# Side-chain recognition on a MoaD/ThiS family protein

The target is a MoaD/ThiS family protein from the Terrabacteria group.

Target sequence: MTSIELRLPSMLASAAGGSTRIRVTGETARQALDDAFARHPLLRTHLLDEEGHVREHVHLFLNEDDIRERLAAELHEGDQLVVLQQMSGGRS

Starting minibinder sequence: GKKLRGEVWAIDPETDEEVNLGFRYDPDTKEVKIWVEDGEEINEDDVFELYIVFIDENGKRRVVKVSKVRLKDAPKEIREAVEEFLKEQ

Folding the sequences together gives this model.
Amino acid sequence: MTSIELRLPSMLASAAGGSTRIRVTGETARQALDDAFARHPLLRTHLLDEEGHVREHVHLFLNEDDIRERLAAELHEGDQLVVLQQMSGGRS
Amino acid sequence: GKKLRGEVWAIDPETDEEVNLGFRYDPDTKEVKIWVEDGEEINEDDVFELYIVFIDENGKRRVVKVSKVRLKDAPKEIREAVEEFLKEQ
Repeated sequence: MTSIELRLPSMLASAAGGSTRIRVTGETARQALDDAFARHPLLRTHLLDEEGHVREHVHLFLNEDDIRERLAAELHEGDQLVVLQQMSGGRS
Repeated sequence: GKKLRGEVWAIDPETDEEVNLGFRYDPDTKEVKIWVEDGEEINEDDVFELYIVFIDENGKRRVVKVSKVRLKDAPKEIREAVEEFLKEQ
């Protein structure tokens, strides 16, 4: 089990208890996300669709690696999960 | 030539506030243009952590993180990231 930081967009802070940085624990990115969702269920709705895939306008990085298709990626000490969310009104 | 489009997330490292920027890279002129959403005001001298995100012609997403970058230097960092990717092709 590895404890790492999950960094969230500021607009999701209210869904995460008012913080943009929370500690999450898991052996993989999926497990760490599930740890976050267990404590903050609304985050799951914002980040994953009903089939459990990362939503189209959500970016998920483990450090600098895009892992939206690799949630089984292993976690290591010092890693950071970063969530970015495209805001409405941007150009596509 | 085809212009490459992408996004940049500029995150204030002290507050975690973020600004989403669009960018366009012109391979013929090497020019990068950036823009912000309406209502966003950013000081070009402010320092950010940048996540430069773009998708190639095959749909592969590329990301480059650059720390401690002034906004006015973002076009240069974007150009370098895009050109490094193009060399790998």

All structures and binding effects described here are computed estimates, untested by experiment.

## The target's Ser10 loop and Leu84 surface

The first design replaces binder Glu18 with Asp, Glu37 with Gly and Lys65 with Ser, and predicted binding is far weaker. No reliable bound arrangement emerges. In the parent sequence, Glu18 rests on target Pro9 and Ser10 and hydrogen-bonds to the serine's side chain and backbone. Asp, one carbon shorter, may not reach, although disturbing Lys65 against target Glu64 could also matter.

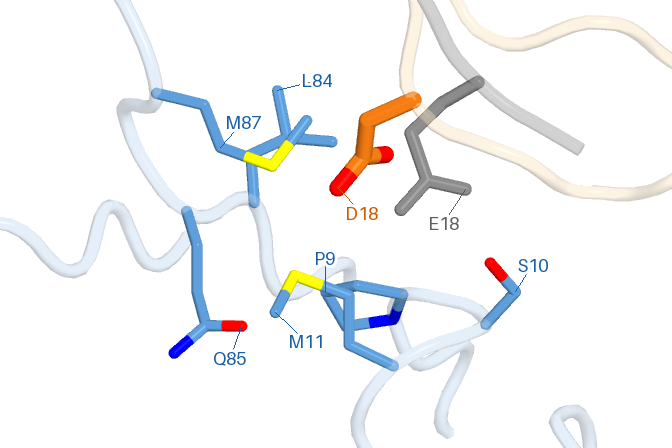
Glu18 to Asp near target Pro9 and Ser10, with the old side chain gray, the new one orange and target residues blue. Each close-up shows one of several predicted models, with close polar atoms joined by dashes; the text goes by what most predictions agree on, which may be fewer bonds.

Changing Glu7 to Asn, Trp9 to Phe and Pro13 to Val leaves predicted binding about the same, so the parent sequence stays. Asn7 gives up a hydrogen bond to target Gln86, and Val13 loses only marginal contacts. Phe9 no longer reaches target His59 but still covers Leu84, Gln85 and Gln86, suggesting that a smaller ring can serve here.

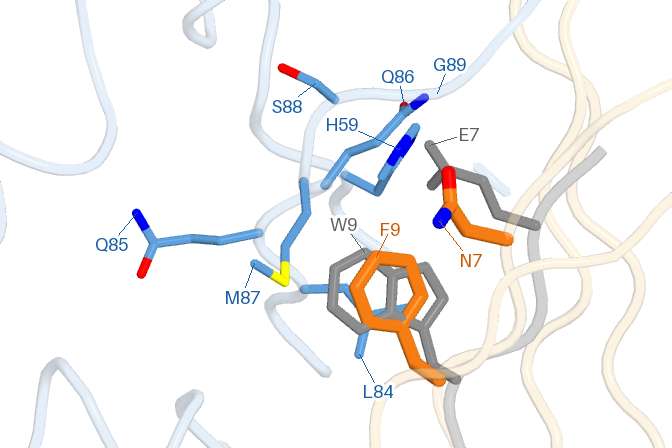
Trp9 to Phe and Glu7 to Asn beside target His59, Leu84 and Gln86.

Trp9 to Lys with Lys65 to Asn is expected to reduce affinity sharply, and the model cannot place the binder convincingly. A flexible, charged lysine is probably a poor substitute for a flat ring against target His59 and Leu84, though the second replacement may share the cost.

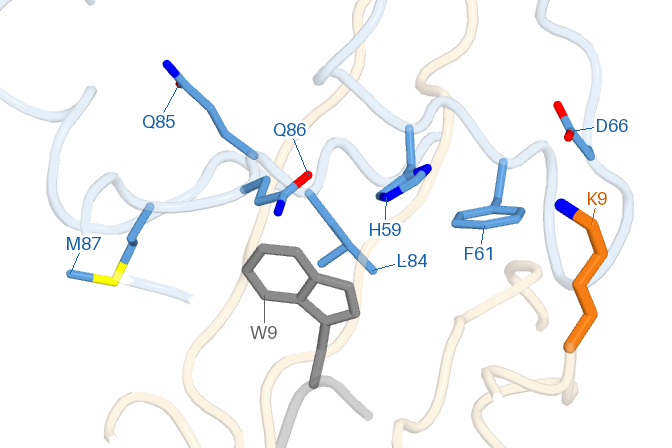
Trp9 to Lys, overlaid on the parent's pose, near target His59 and Leu84.

Trp9 to Phe with Val63 to Leu is predicted to improve binding greatly, and this design becomes the parent sequence. Phe9 keeps the tryptophan's partners, while Leu63 lies against target Phe61 and Glu64 as valine did. Binder Val53 now meets target His59 and Phe61, and binder Glu7 hydrogen-bonds to His59. Trading bulk between the two sites may seat the binder more closely, but neither replacement is tested alone.

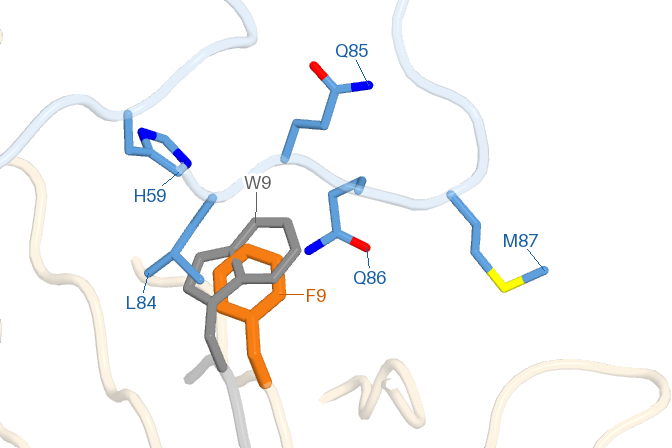
Trp9 to Phe against target His59, Leu84 and Gln85.

## The face around target Phe61

Glu18 to Val together with Leu63 to Tyr is expected to hurt badly. Val18 still touches target Pro9 but cannot supply the side-chain hydrogen bonds to Ser10. New bonds from Tyr63 to the backbone of target Asn63, and between the backbones of binder Asp16 and target Ser10, apparently do not compensate. The larger ring may also fit less well than leucine.

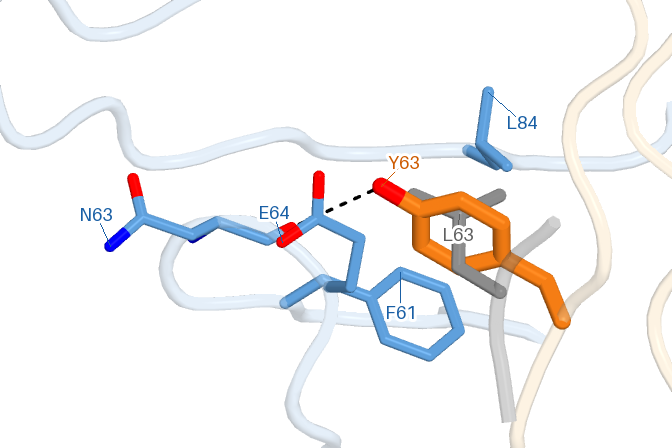
Leu63 to Tyr beside target Phe61, Asn63 and Glu64.

Predicted binding is also much weaker with Asn20 to Asp and Arg61 to Met. The parent's arginine forms a salt bridge with target Glu56, hydrogen-bonds to His59 and lies along Phe61, Asp66 and Arg68. Methionine, long but uncharged, retains only packing on His59. Binder Phe9 and Glu18 lose contacts too. Since position 20 only grazes the target, the missing arginine is the likelier cause.

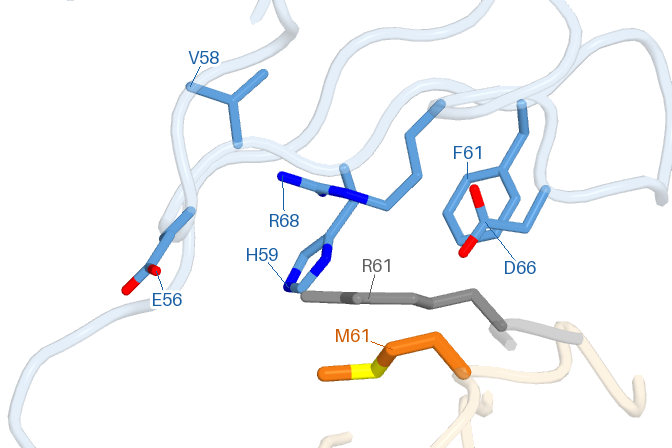
Arg61 to Met among target Glu56, His59, Phe61 and Asp66.

Tyr51 to Leu and Glu83 to Ile together are expected to enhance affinity, and both pass into the parent sequence. Leu51 contacts target Leu84 as tyrosine did, a natural pairing of aliphatic side chains, while position 83 stays off the interface. Binder Glu7 gains a hydrogen bond to the backbone of target Met87, but Phe9 leaves target Gln86 and Asp16 loses its salt bridge to target Arg7. These mixed changes do not clearly explain the gain.

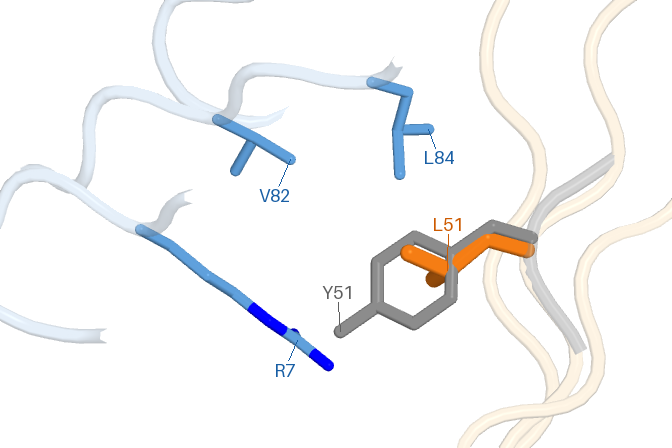
Tyr51 to Leu near target Arg7, Val82 and Leu84.

A design combining Ile55 to Tyr, Lys60 to Gln and Leu63 to Phe is predicted to impair binding severely. Tyr55 merely brushes the target, and neutral Gln60 largely withdraws from target Asp66, where lysine offered an opposite charge. Phe63 keeps leucine's partners and adds target Val82. Both designs with a ring at 63 fare poorly, hinting at excess bulk, although both carry other replacements.

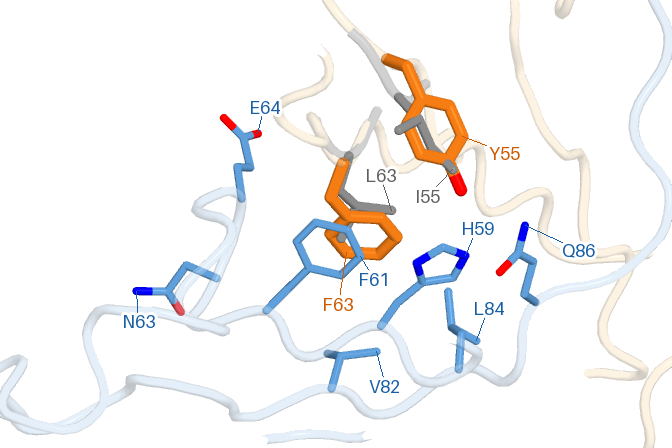
Leu63 to Phe and Ile55 to Tyr near target His59, Phe61 and Val82.

## The polar edges at target Arg21 and Glu64

With Phe9 to Ser and Asp16 to Glu, predicted binding is far weaker. Glu16 preserves the hydrogen bond to target Thr20 and the salt bridge to Arg21. Ser9, however, abandons target His59, Leu84 and Gln85, the binder shifts position, and its Lys60 leaves target Asp66. The ring therefore seems to help anchor the whole interface.

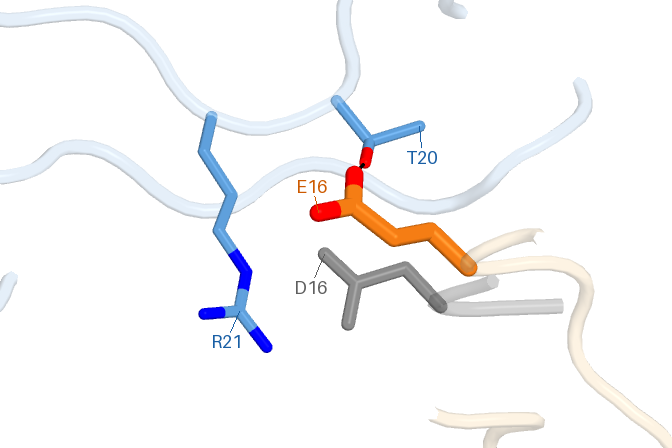
Asp16 to Glu beside target Thr20 and Arg21.

Asp16 to Ala with Glu17 to Arg is expected to reduce affinity. Ala16 still touches target Thr20, but without a carboxylate it loses both the hydrogen bond there and the salt bridge to Arg21, a plausible cause. Arg17 finds no stable partner. Binder Phe9 also slips off target His59, and Lys65 approaches the like-charged target Arg7.

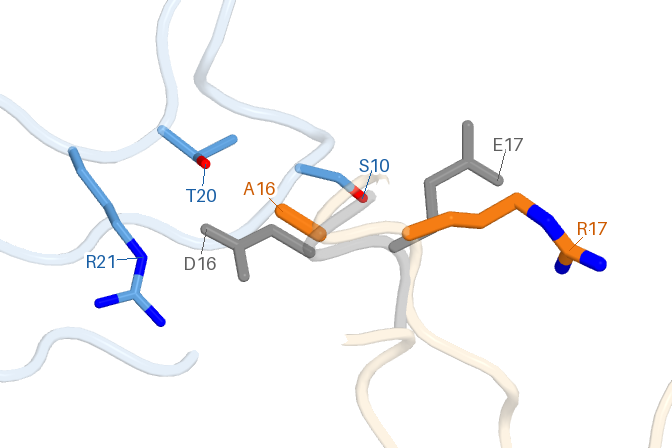
Asp16 to Ala and Glu17 to Arg near target Ser10, Thr20 and Arg21.

Ile11 to Val, Glu17 to Ile and Lys65 to Arg are together predicted to improve binding, and all are carried forward. Positions 11 and 17 remain peripheral. Where lysine had come to only skim the surface, Arg65 forms a salt bridge with target Glu64 and a hydrogen bond to Gln80. Its broad guanidinium group may account for the gain, despite lying near target Arg7.

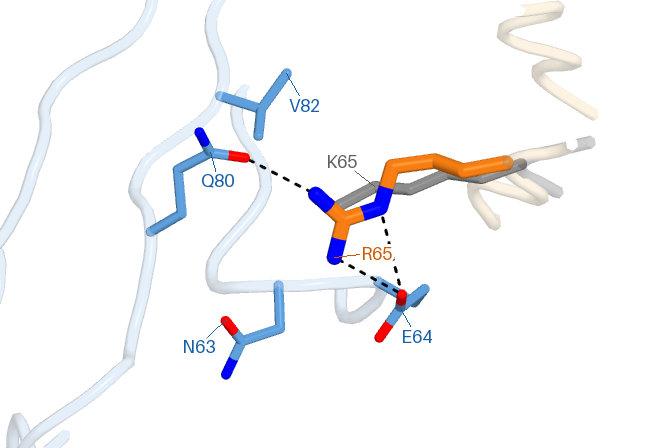
Lys65 to Arg beside target Glu64 and Gln80.

## Target His59 and the C-terminal tail

Glu7 to Asn, Glu37 to Val and Arg61 to Asp are expected to hurt greatly. Asn7 bonds to target Gln86 in place of His59 and the Met87 backbone, and Val37 hardly engages. Asp61 keeps a bond to His59 and gains a salt bridge with target Arg91, but it loses the Glu56 backbone and puts negative charge beside Asp66. That repulsion may add to the cost of the lost bonds.

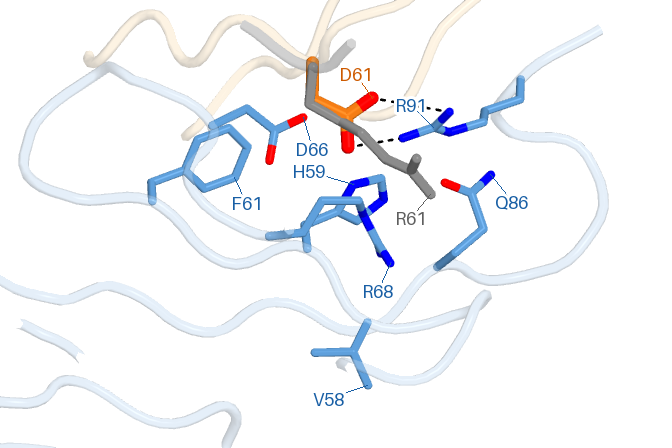
Arg61 to Asp among target His59, Asp66 and Arg91.

Predicted binding falls steeply with Glu18 to Leu and Val53 to His, and no dependable complex is obtained. Leucine cannot reproduce the glutamate's bonds to target Ser10. Histidine, larger and more polar than valine, may also crowd target His59 and Phe61. Either could be responsible.

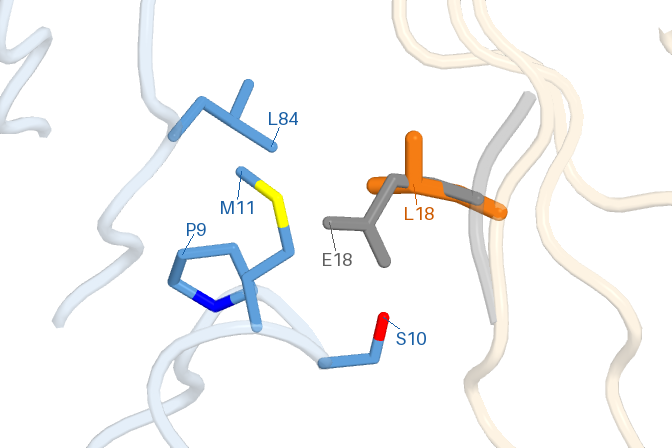
Glu18 to Leu, overlaid on the parent's pose, near target Pro9 and Ser10.

Glu7 to Asn with Asn20 to Gln is predicted to impair binding. Asn7 again trades target His59 and Met87 for a bond to Gln86. The longer Gln20 takes up a bond to the Met87 backbone, and binder Asp38 meets that residue, but apparently neither offsets the loss. Asn7 may have been tolerated earlier because Glu7 did not yet bond to His59.

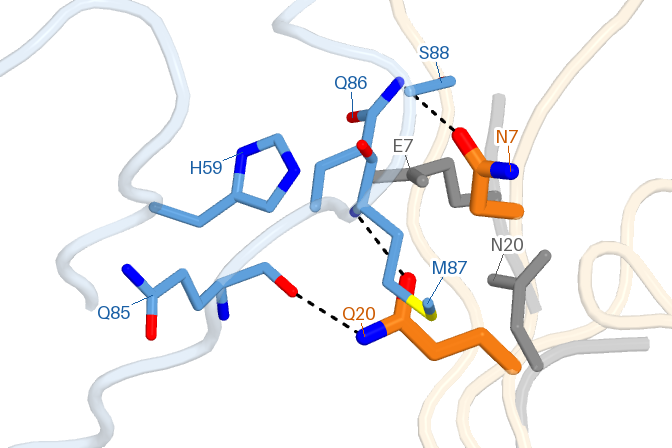
Glu7 to Asn and Asn20 to Gln near target His59, Gln86 and Met87.

Glu7 to Asp with Arg62 to Tyr is expected to leave affinity essentially unchanged, and the parent sequence is kept. Asp7 loses the target's Met87 backbone but holds the bond to His59, suggesting that the latter matters more. Tyr62 is as peripheral as the arginine was. New contacts from binder Ile55 to target His59 and from Arg65 to the target's Asn63 backbone may also help balance the loss.

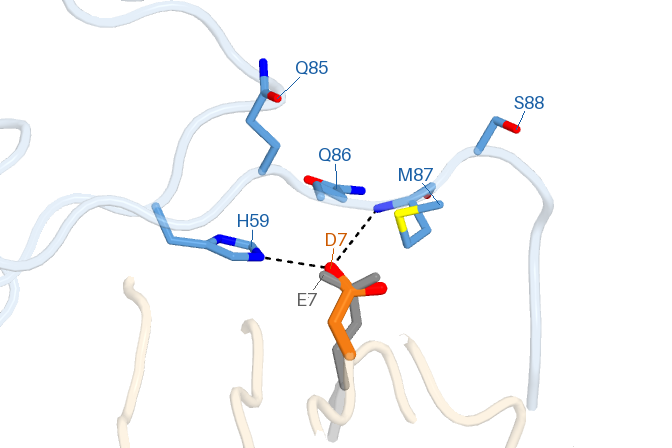
Glu7 to Asp beside target His59, Gln86 and Met87.

Combining Glu7 to Asn, Asn20 to Gln and Lys33 to Thr gives weaker predicted binding. Position 33 has no lasting contact with the target before or after. Asn7 once more forfeits target His59 while Gln20 bonds to the Met87 backbone, and binder Glu18 loses its packing on target Ser10. The repeated outcome points to the pair at 7 and 20 without separating them.

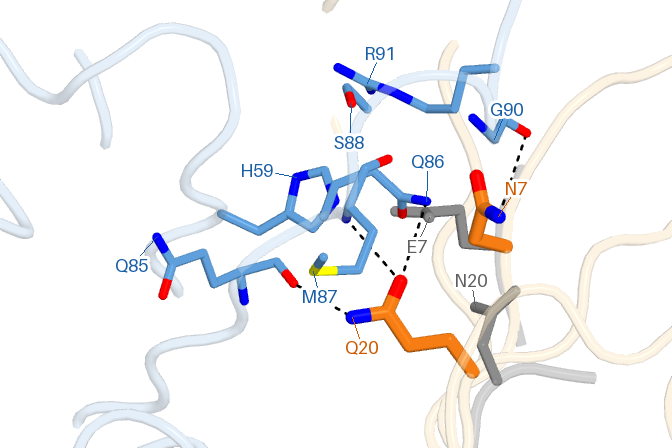
Glu7 to Asn and Asn20 to Gln near target His59, Gln86 and Met87.

## The interface as a whole

The best design carries Trp9 to Phe, Ile11 to Val, Glu17 to Ile, Tyr51 to Leu, Val63 to Leu, Lys65 to Arg and Glu83 to Ile. Its interface is modeled with confidence, and its predicted binding is far stronger than the starting design's.

Final sequence: GKKLRGEVFAVDPETDIEVNLGFRYDPDTKEVKIWVEDGEEINEDDVFELLIVFIDENGKRRLVRVSKVRLKDAPKEIREAVIEFLKEQ

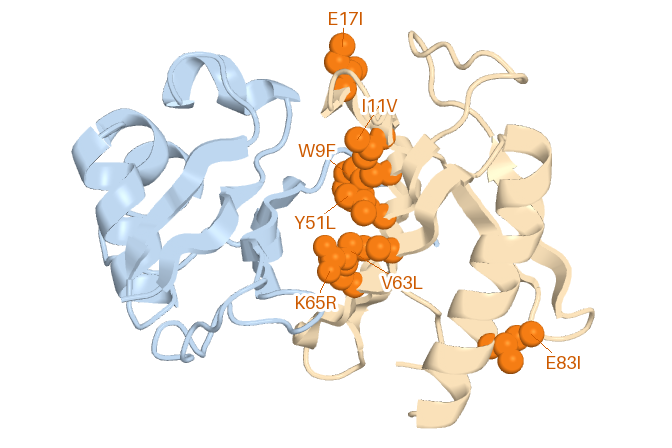
The final complex, with the target pale blue, the binder pale orange and side chains that differ from the start as orange spheres.

The predictions favor a nonpolar center on target His59, Phe61 and Leu84, covered by an aromatic ring at binder position 9 and aliphatic side chains at 51, 53 and 63. Around it they favor Glu18 bonding to target Ser10, and acids at 7 for target His59 and at 16 for Thr20 and Arg21. Binder Glu49 pairs with target Arg7 but is never varied. Along the target's acidic stretch, they favor Lys60 and Arg61 near Asp66, and Arg65 at Glu64 and Gln80.

Because every design combines replacements, the cautions are inferences. The predictions argue against small or charged residues at 9, shorter or nonpolar ones at 18, rings at 53 or 63, and removing the charge at 7, 16, 60 or 61.